# Designing a minibinder for an MbtH family NRPS accessory protein from Actinomadura

Target sequence: MEFPEWRRTGDPRFPAAANIDGCWLVLRINGFPDHPLWTPFMDGVARPDLAETFPGEGRPLSAPPLDADLAEQVLANVRPFAVYGSENGEPCDDPVCCPVI

Starting binder, 80 residues: QRPVEVEKINATERKQAGYYAHVAEVRSEPSNVEIEVEVRADAEVLNLPVWRKSPRTFRILVLTDEKGPVTATVRFRLPQ

The two are predicted to dock like this:
Amino acid sequence: MEFPEWRRTGDPRFPAAANIDGCWLVLRINGFPDHPLWTPFMDGVARPDLAETFPGEGRPLSAPPLDADLAEQVLANVRPFAVYGSENGEPCDDPVCCPVI
Amino acid sequence: QRPVEVEKINATERKQAGYYAHVAEVRSEPSNVEIEVEVRADAEVLNLPVWRKSPRTFRILVLTDEKGPVTATVRFRLPQ
């Protein structure tokens, strides 16, 4: 399995994205260890099952940046899900484990 | 303020999206302090901004690209 070609988005909540076969994989960083470190989103759909697919692959937080206009397009699908749990209709309101960035 | 060595509390056993994660929590004596953190490891280190959980409790998250010990030296300072 090849590395995703990670690119930085410039957004602190969704810091990295990669295009895989025409779909955008976007990583949300969560409040570890209260929540899993990452939640992947594939074209705006949460895929927590994919968190184990890319163990040890690449360095998403050290990646080159996306073009700013492209980054905004990529992030548009995930911005409603900035708060952990919002993808399931249950946004976390605990400031200890889900601080505002 | 004396530096405090941080005992590693939680470290992932496997990489998650390319990183091992190391977490520690530290407490200050007074509630109105600033925190400074210096991290040392035998690996590439990516520091994230320190997370203030409460007026006197801070969470430090360190990501490394290799397994190994991580040491954080913490200093608390009153704001100027």

Every structure and binding outcome here comes from computation, and none has been measured.

## 1. T12H and Y19I

Q: Is T12H with Y19I positive, negative or null for predicted affinity?

A: Negative, most likely. In the parent, here the starting binder, Thr12 rests on target Phe32, while Tyr19 lies along target Arg59, Pro60 and Leu61, hydrogen bonding to that leucine's backbone. The variant cannot be placed reliably, so neither mutation can be singled out. It is dropped.

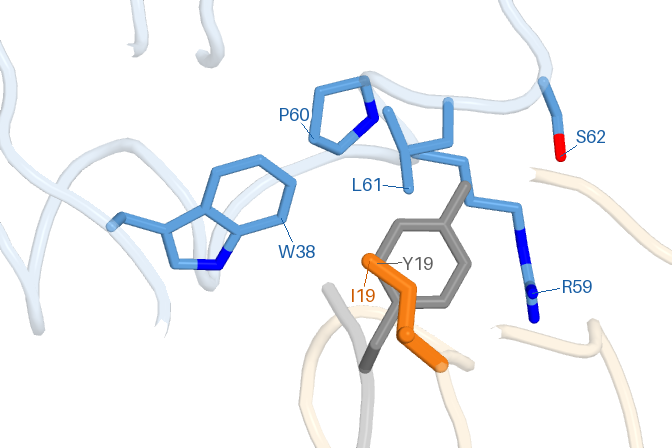
Y19I near target Arg59, Pro60 and Leu61, with the old side chain gray, the new one orange and target residues blue. In every panel, a dashed line is a polar contact in that particular model; the description keeps to bonds found in a majority of the models.

## 2. K53E and D65F

Q: Are K53E and D65F likely to harm binding?

A: No, they are likely neutral. Glu53 gives up the lysine's contact with target Val96. Phe65 still leans on target Arg59 but cannot form the aspartate's salt bridge. Other contacts come and go, perhaps compensating. The parent stays.

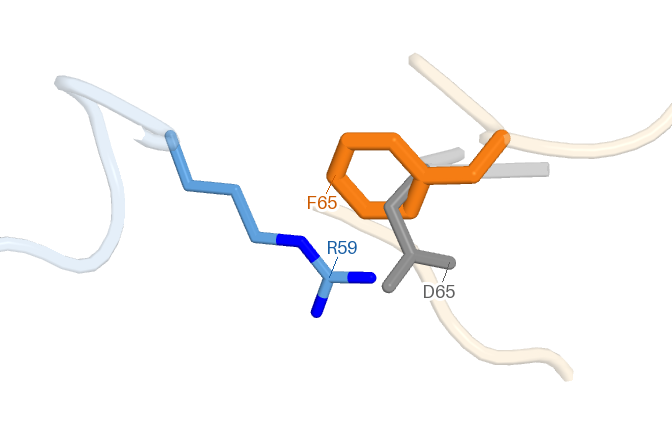
D65F beside target Arg59.

## 3. A21F and K53A

Q: Do A21F and K53A weaken the modelled interaction?

A: Yes, they weaken it. The parent's Ala21 touches target Phe32, and its Lys53 touches target Val96. No dependable complex emerges for the variant. Since losing the Val96 contact is tolerated in variant 2, crowding by the bulky Phe21 is the likelier cause. The pair is discarded.

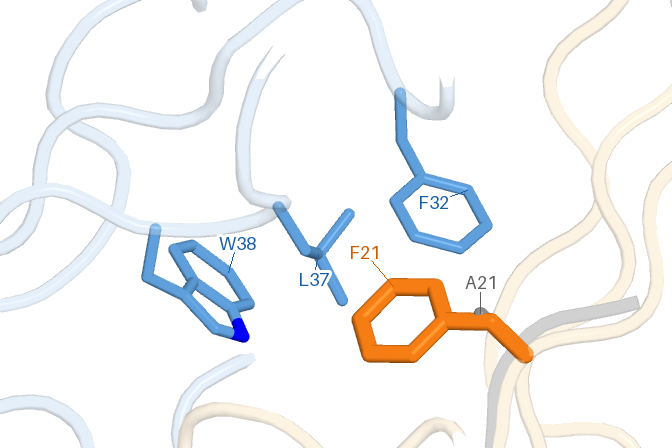
A21F near target Phe32, Leu37 and Trp38, with the variant laid onto the parent's pose.

## 4. K15G and R59N

Q: Is the K15G, R59N variant predicted to bind more tightly than the parent?

A: No, predicted binding is weaker. Binder Lys15 meets target Gly56, and binder Arg59 engages the target's Phe32 backbone, Pro33 and Asp34. Asparagine lacks the charge for the Asp34 salt bridge, and glycine may loosen its strand. Either could explain why the variant finds no clear pose. Neither is kept.

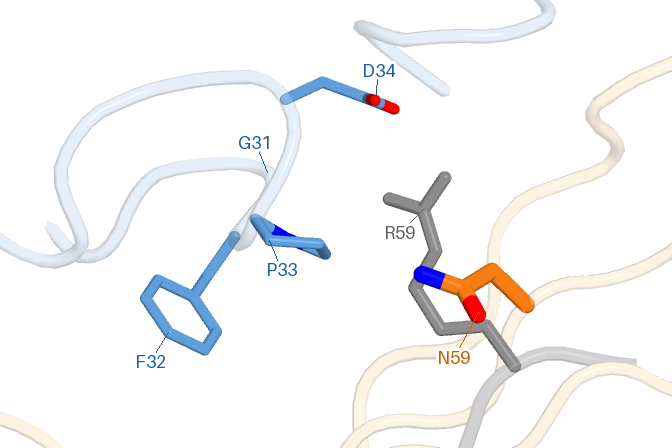
R59N beside target Phe32, Pro33 and Asp34.

## 5. N10D and Q16Y

Q: Would you expect N10D and Q16Y to destabilise the complex?

A: No, stability likely stays the same. Asp10 loses only a glancing contact with target Pro33. Tyr16 keeps the glutamine's packing on target Leu37 and backbone hydrogen bond to target Trp38. It also reaches target Phe32, without net benefit, so the parent stays.

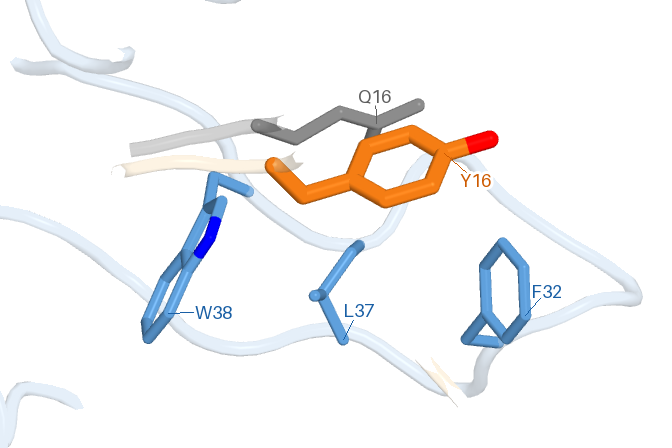
Q16Y among target Phe32, Leu37 and Trp38.

## 6. W51Y

Q: Is W51Y predicted to bind better, worse or the same?

A: About the same. Binder Trp51 covers target Gly31, Val96, Cys97 and Pro99, whereas tyrosine holds only Pro99. Binder Arg59 also slips off target Pro33. A smaller aromatic ring apparently suffices, but the parent keeps tryptophan.

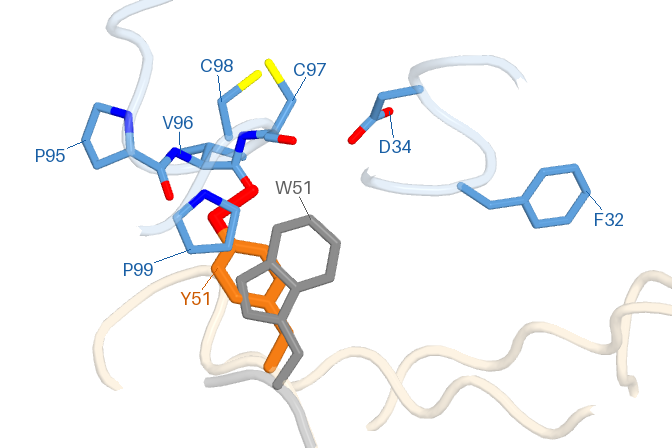
W51Y near target Val96, Cys97 and Pro99.

## 7. R14Y

Q: How does R14Y rate for predicted affinity?

A: Positive, most likely. Binder Arg14 only grazes target Glu52, while Tyr14 settles against target Phe32. The pose shifts: binder Thr12 leaves Phe32, and Gln16 moves onto it, trading its hydrogen bond to target Trp38 for one to the target's Ala51 backbone. Covering an exposed phenylalanine with another ring plausibly drives the gain. This variant becomes the parent.

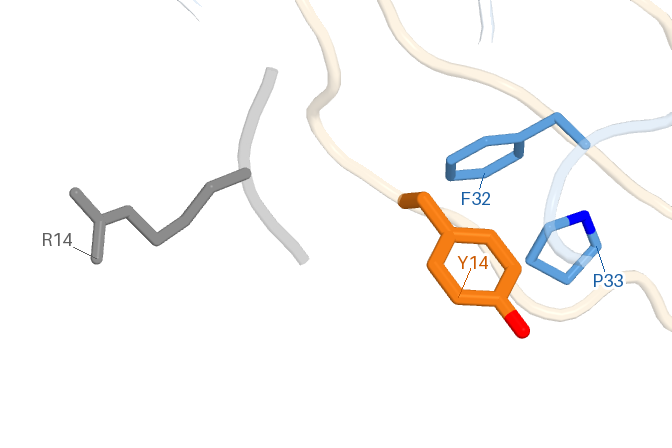
R14Y beside target Phe32 and Pro33, with the old binder laid onto the new pose.

## 8. Q16I and L61R

Q: Are Q16I and L61R likely to be harmful to binding?

A: Yes, likely very harmful. The parent's Gln16 contacts target Phe32, Leu37 and Ala51, and its Leu61 meets target Ile29. The variant has no trustworthy pose. Isoleucine has no side-chain hydrogen bonding, and arginine brings charge to a nonpolar contact, so both are suspects. Both are dropped.

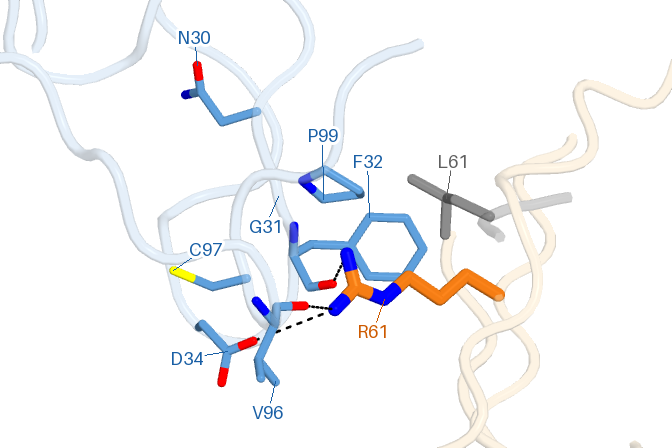
L61R near target Asn30, Gly31 and Phe32.

## 9. Y14P and P49R

Q: Do Y14P and P49R weaken the predicted interaction?

A: Yes, severely. Binder Tyr14 and Pro49 rest on target Phe32 and Ile29, respectively, and the variant no longer docks convincingly. Pro14 removes the aromatic ring and may disrupt its strand, while Arg49 may suit the nonpolar Ile29 poorly. The parent stays.

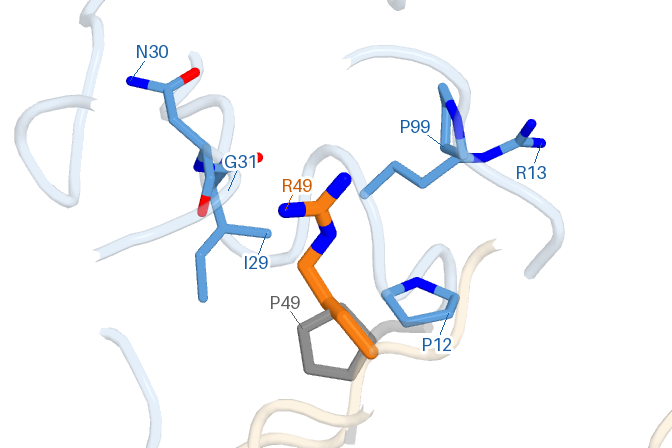
P49R near target Pro12, Arg13, Ile29 and Pro99, with the variant laid onto the parent's pose.

## 10. P49M and K53L

Q: Should the P49M, K53L variant bind more tightly than the parent?

A: Yes, it is predicted to. Where proline touches target Ile29, Met49 stretches to target Pro12, Arg13 and Pro99. Leu53 keeps the lysine's contact with target Val96 and releases Pro95. Binder Asn47 gains a hydrogen bond to target Arg8, though others are lost. Nonpolar side chains probably suit this proline- and valine-rich surface. Both mutations are carried forward and share the credit.

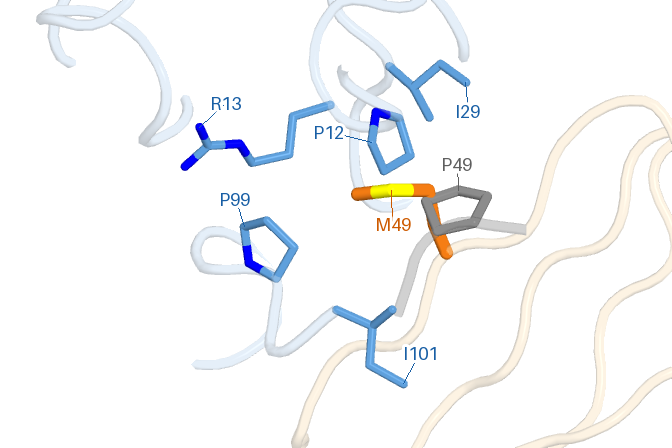
P49M among target Pro12, Arg13, Ile29 and Pro99.

## 11. Y14K and D65E

Q: Would you expect Y14K and D65E to destabilise the complex?

A: Yes, it is likely destabilised. Tyr14 now covers target Phe32 and Pro33, but lysine reaches only Phe32. Where Asp65 just brushes target Arg59, Glu65 forms a salt bridge, and it also hydrogen bonds to target Ser62. These polar gains seemingly cannot repay the lost ring. Neither mutation is kept.

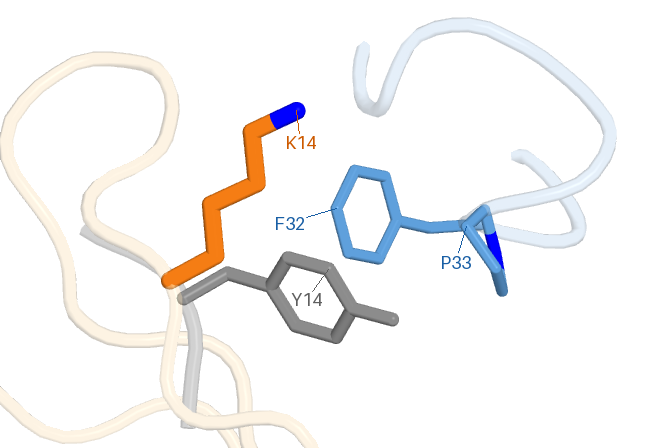
Y14K beside target Phe32 and Pro33.

## 12. N47V and W51F

Q: Is the N47V, W51F variant predicted to bind better, worse or the same?

A: Much the same. Val47 trades hydrogen bonds to target Arg8 and Pro12 for purely nonpolar contact with target Ile29 and Leu61. Phe51 still covers target Gly31, Val96 and Pro99, but loses Asn30, Cys98 and the hydrogen bond to the Val96 backbone. Those hydrogen bonds appear dispensable. The parent stays.

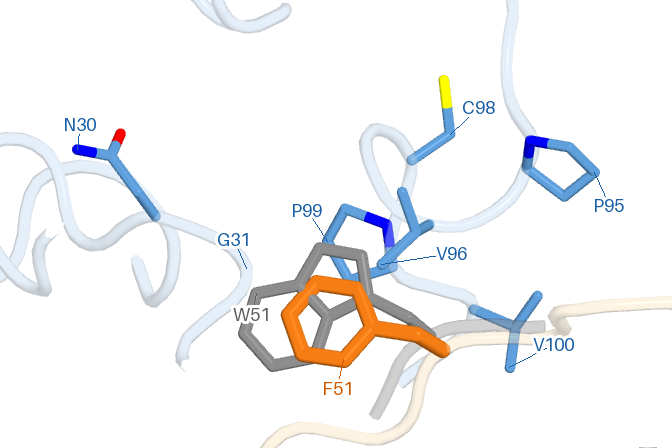
W51F near target Gly31, Val96 and Pro99.

## 13. N47I and R59Y

Q: Is N47I with R59Y positive, negative or null for predicted affinity?

A: Strongly negative, most likely. The parent's Asn47 hydrogen bonds to target Arg8 and Pro12, and its Arg59 to the target's Phe32 backbone. The variant's placement is uncertain. Because the similar Val47 is tolerated, suspicion falls on Tyr59, which cannot replace the salt bridge to target Asp34. The pair is discarded.

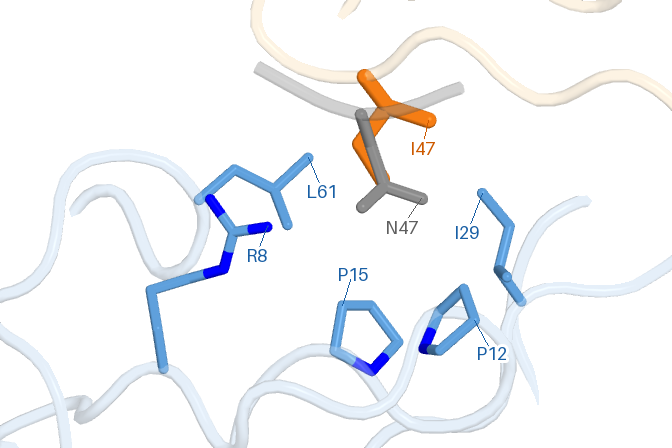
N47I near target Arg8, Pro12, Pro15 and Ile29.

## 14. Y19N and V23F

Q: Are Y19N and V23F likely to harm binding?

A: Yes, likely by a wide margin. In the parent, Tyr19 lines target Arg59, Pro60 and Leu61, and Val23 sits against target Phe32 and Pro33. The variant yields no credible pose. Phenylalanine may be too large for the valine's place, though Asn19 could also contribute. Both are dropped.

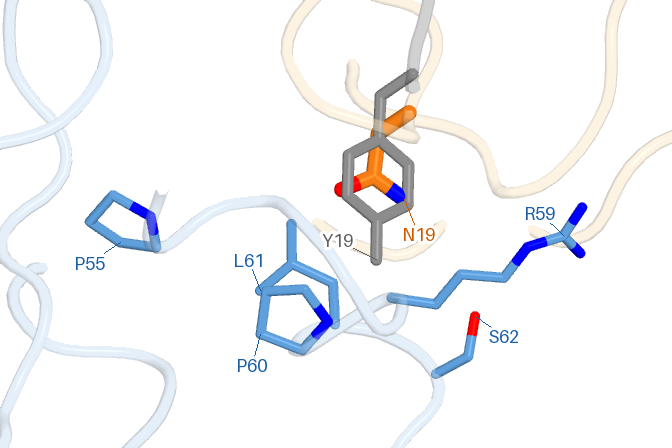
Y19N near target Arg59, Pro60 and Leu61.

## 15. A17P and N47L

Q: Do A17P and N47L weaken the modelled interaction?

A: No, it tightens. Binder Ala17 only skims target Trp38, Pro55 and Gly56, whereas Pro17 presses on target Glu52 and may stiffen its loop. Leu47 gives up the asparagine's hydrogen bonds to lie against target Ile29 and Leu61, and binder Met49 also reaches Ile29. Val47 has the same partners without a gain, so proline or leucine's shape may make the difference. Both mutations join the parent.

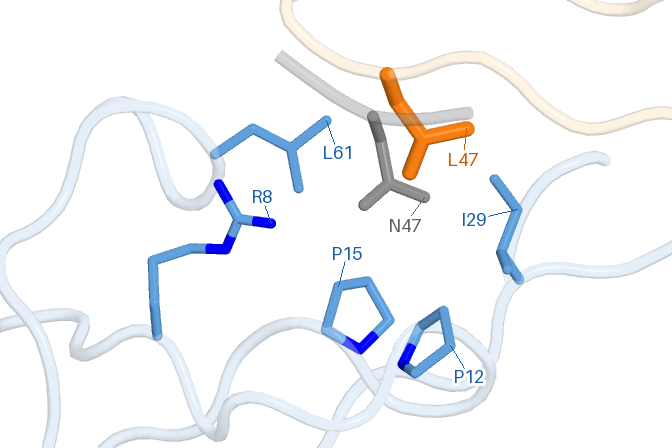
N47L among target Pro15, Ile29 and Leu61.

## 16. Q16A and V50A

Q: Is the Q16A, V50A variant expected to bind more tightly than the parent?

A: No, predicted binding is weaker. Ala16 keeps target Phe32 but falls short of Leu37. Ala50 still touches target Ile101 and pairs with the Val100 backbone, but loses the backbone hydrogen bond to Ile101. Either truncation could be responsible, and the parent stays.

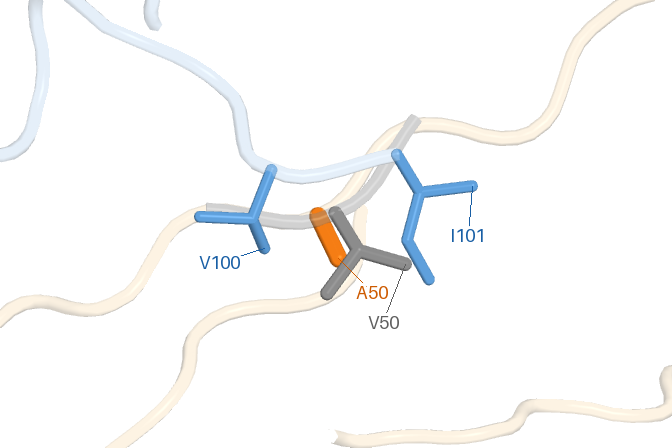
V50A beside target Val100 and Ile101.

## 17. V50S and L63F

Q: Would you expect V50S and L63F to destabilise the complex?

A: Yes, likely greatly. Binder Val50 pairs with the target's tail at Val100 and Ile101, and binder Leu63 nestles among target Leu37, Trp38 and Leu61. The variant does not settle into a reliable pose. Serine favors strands less than valine does, and phenylalanine may overfill the leucine's space. Neither is kept.

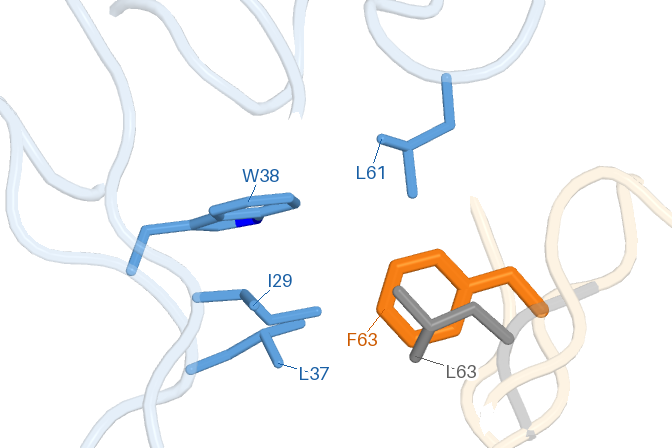
L63F near target Leu37, Trp38 and Leu61.

## 18. R2E and Y19A

Q: Is the R2E, Y19A variant predicted to bind better, worse or the same?

A: Better. Binder position 2 has no lasting target contact either way, and Ala19 abandons the tyrosine's hold on target Pro60 and Leu61. Meanwhile, binder Pro17 gains packing on target Pro55 and a backbone hydrogen bond to target Trp38, and binder Gly18 pairs with the Pro55 backbone. Removing the ring may let this loop settle closer, though an effect of Glu2 cannot be excluded. Both are carried forward.

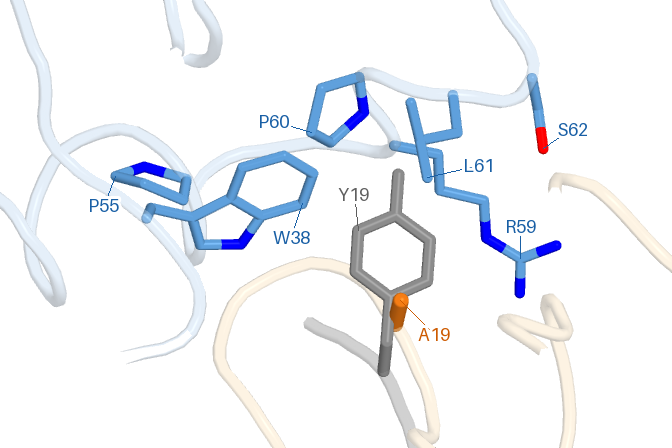
Y19A near target Trp38, Pro55, Pro60 and Leu61.

## 19. Q16M

Q: How does Q16M rate for predicted affinity?

A: Strongly negative, most likely. Methionine touches target Phe32 and Leu37 just as glutamine does, so the contacts do not explain the drop. The parent stays.

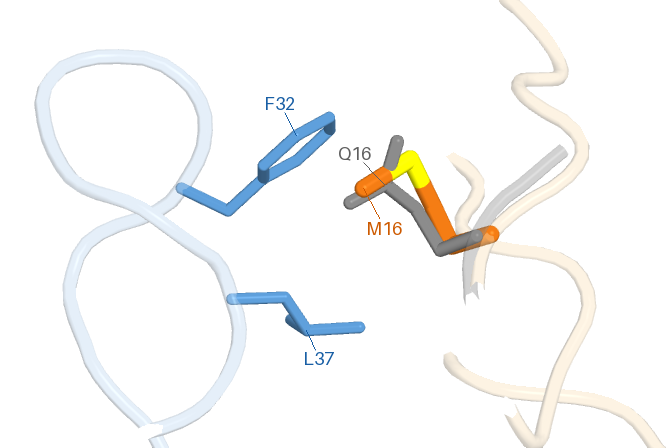
Q16M beside target Phe32 and Leu37.

## The final design

The best design is variant 18, which carries R2E, R14Y, A17P, Y19A, N47L, P49M and K53L. It is predicted to bind far better than the start, with a confidently modelled interface.

Final sequence: QEPVEVEKINATEYKQPGAYAHVAEVRSEPSNVEIEVEVRADAEVLLLMVWRLSPRTFRILVLTDEKGPVTATVRFRLPQ

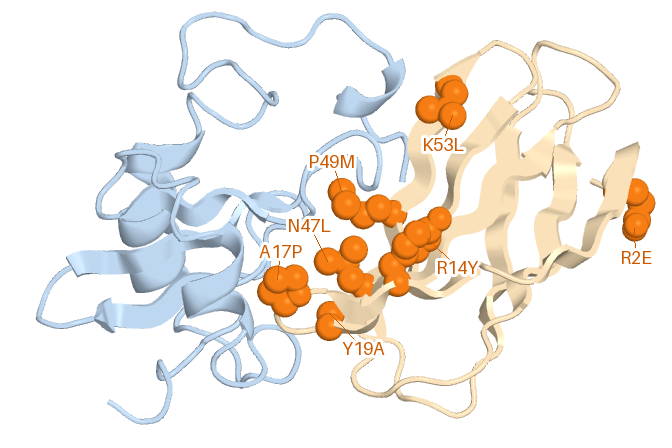
The final complex, with the target pale blue, the binder pale orange and side chains that differ from the start as orange spheres.

## What this target wants

The predictions favor covering target Phe32 with binder Tyr14, the one gain traced to a single mutation, alongside Gln16 and the compact Ala21 and Val23. Nearby, they favor a positive binder Arg59 opposite target Asp34.

They also favor nonpolar binder side chains: Leu47, Met49 and Leu61 around target Ile29, Leu63 against target Leu37 and Trp38, and Leu53 on target Val96. Binder Val50 pairs with the target's tail, and position 51 accepts tryptophan, tyrosine or phenylalanine over target Pro99. Binder Pro17 and Gly18 meet target Pro55, with a small alanine following at 19.

The clearest thing to avoid is methionine at binder position 16. On evidence from paired mutations only, the predictions also disfavor phenylalanine at 21, 23 or 63, arginine at 49 or 61, shrinking Val50, and replacing Tyr14 or Arg59. Extra polar contacts at 65 bring no evident benefit.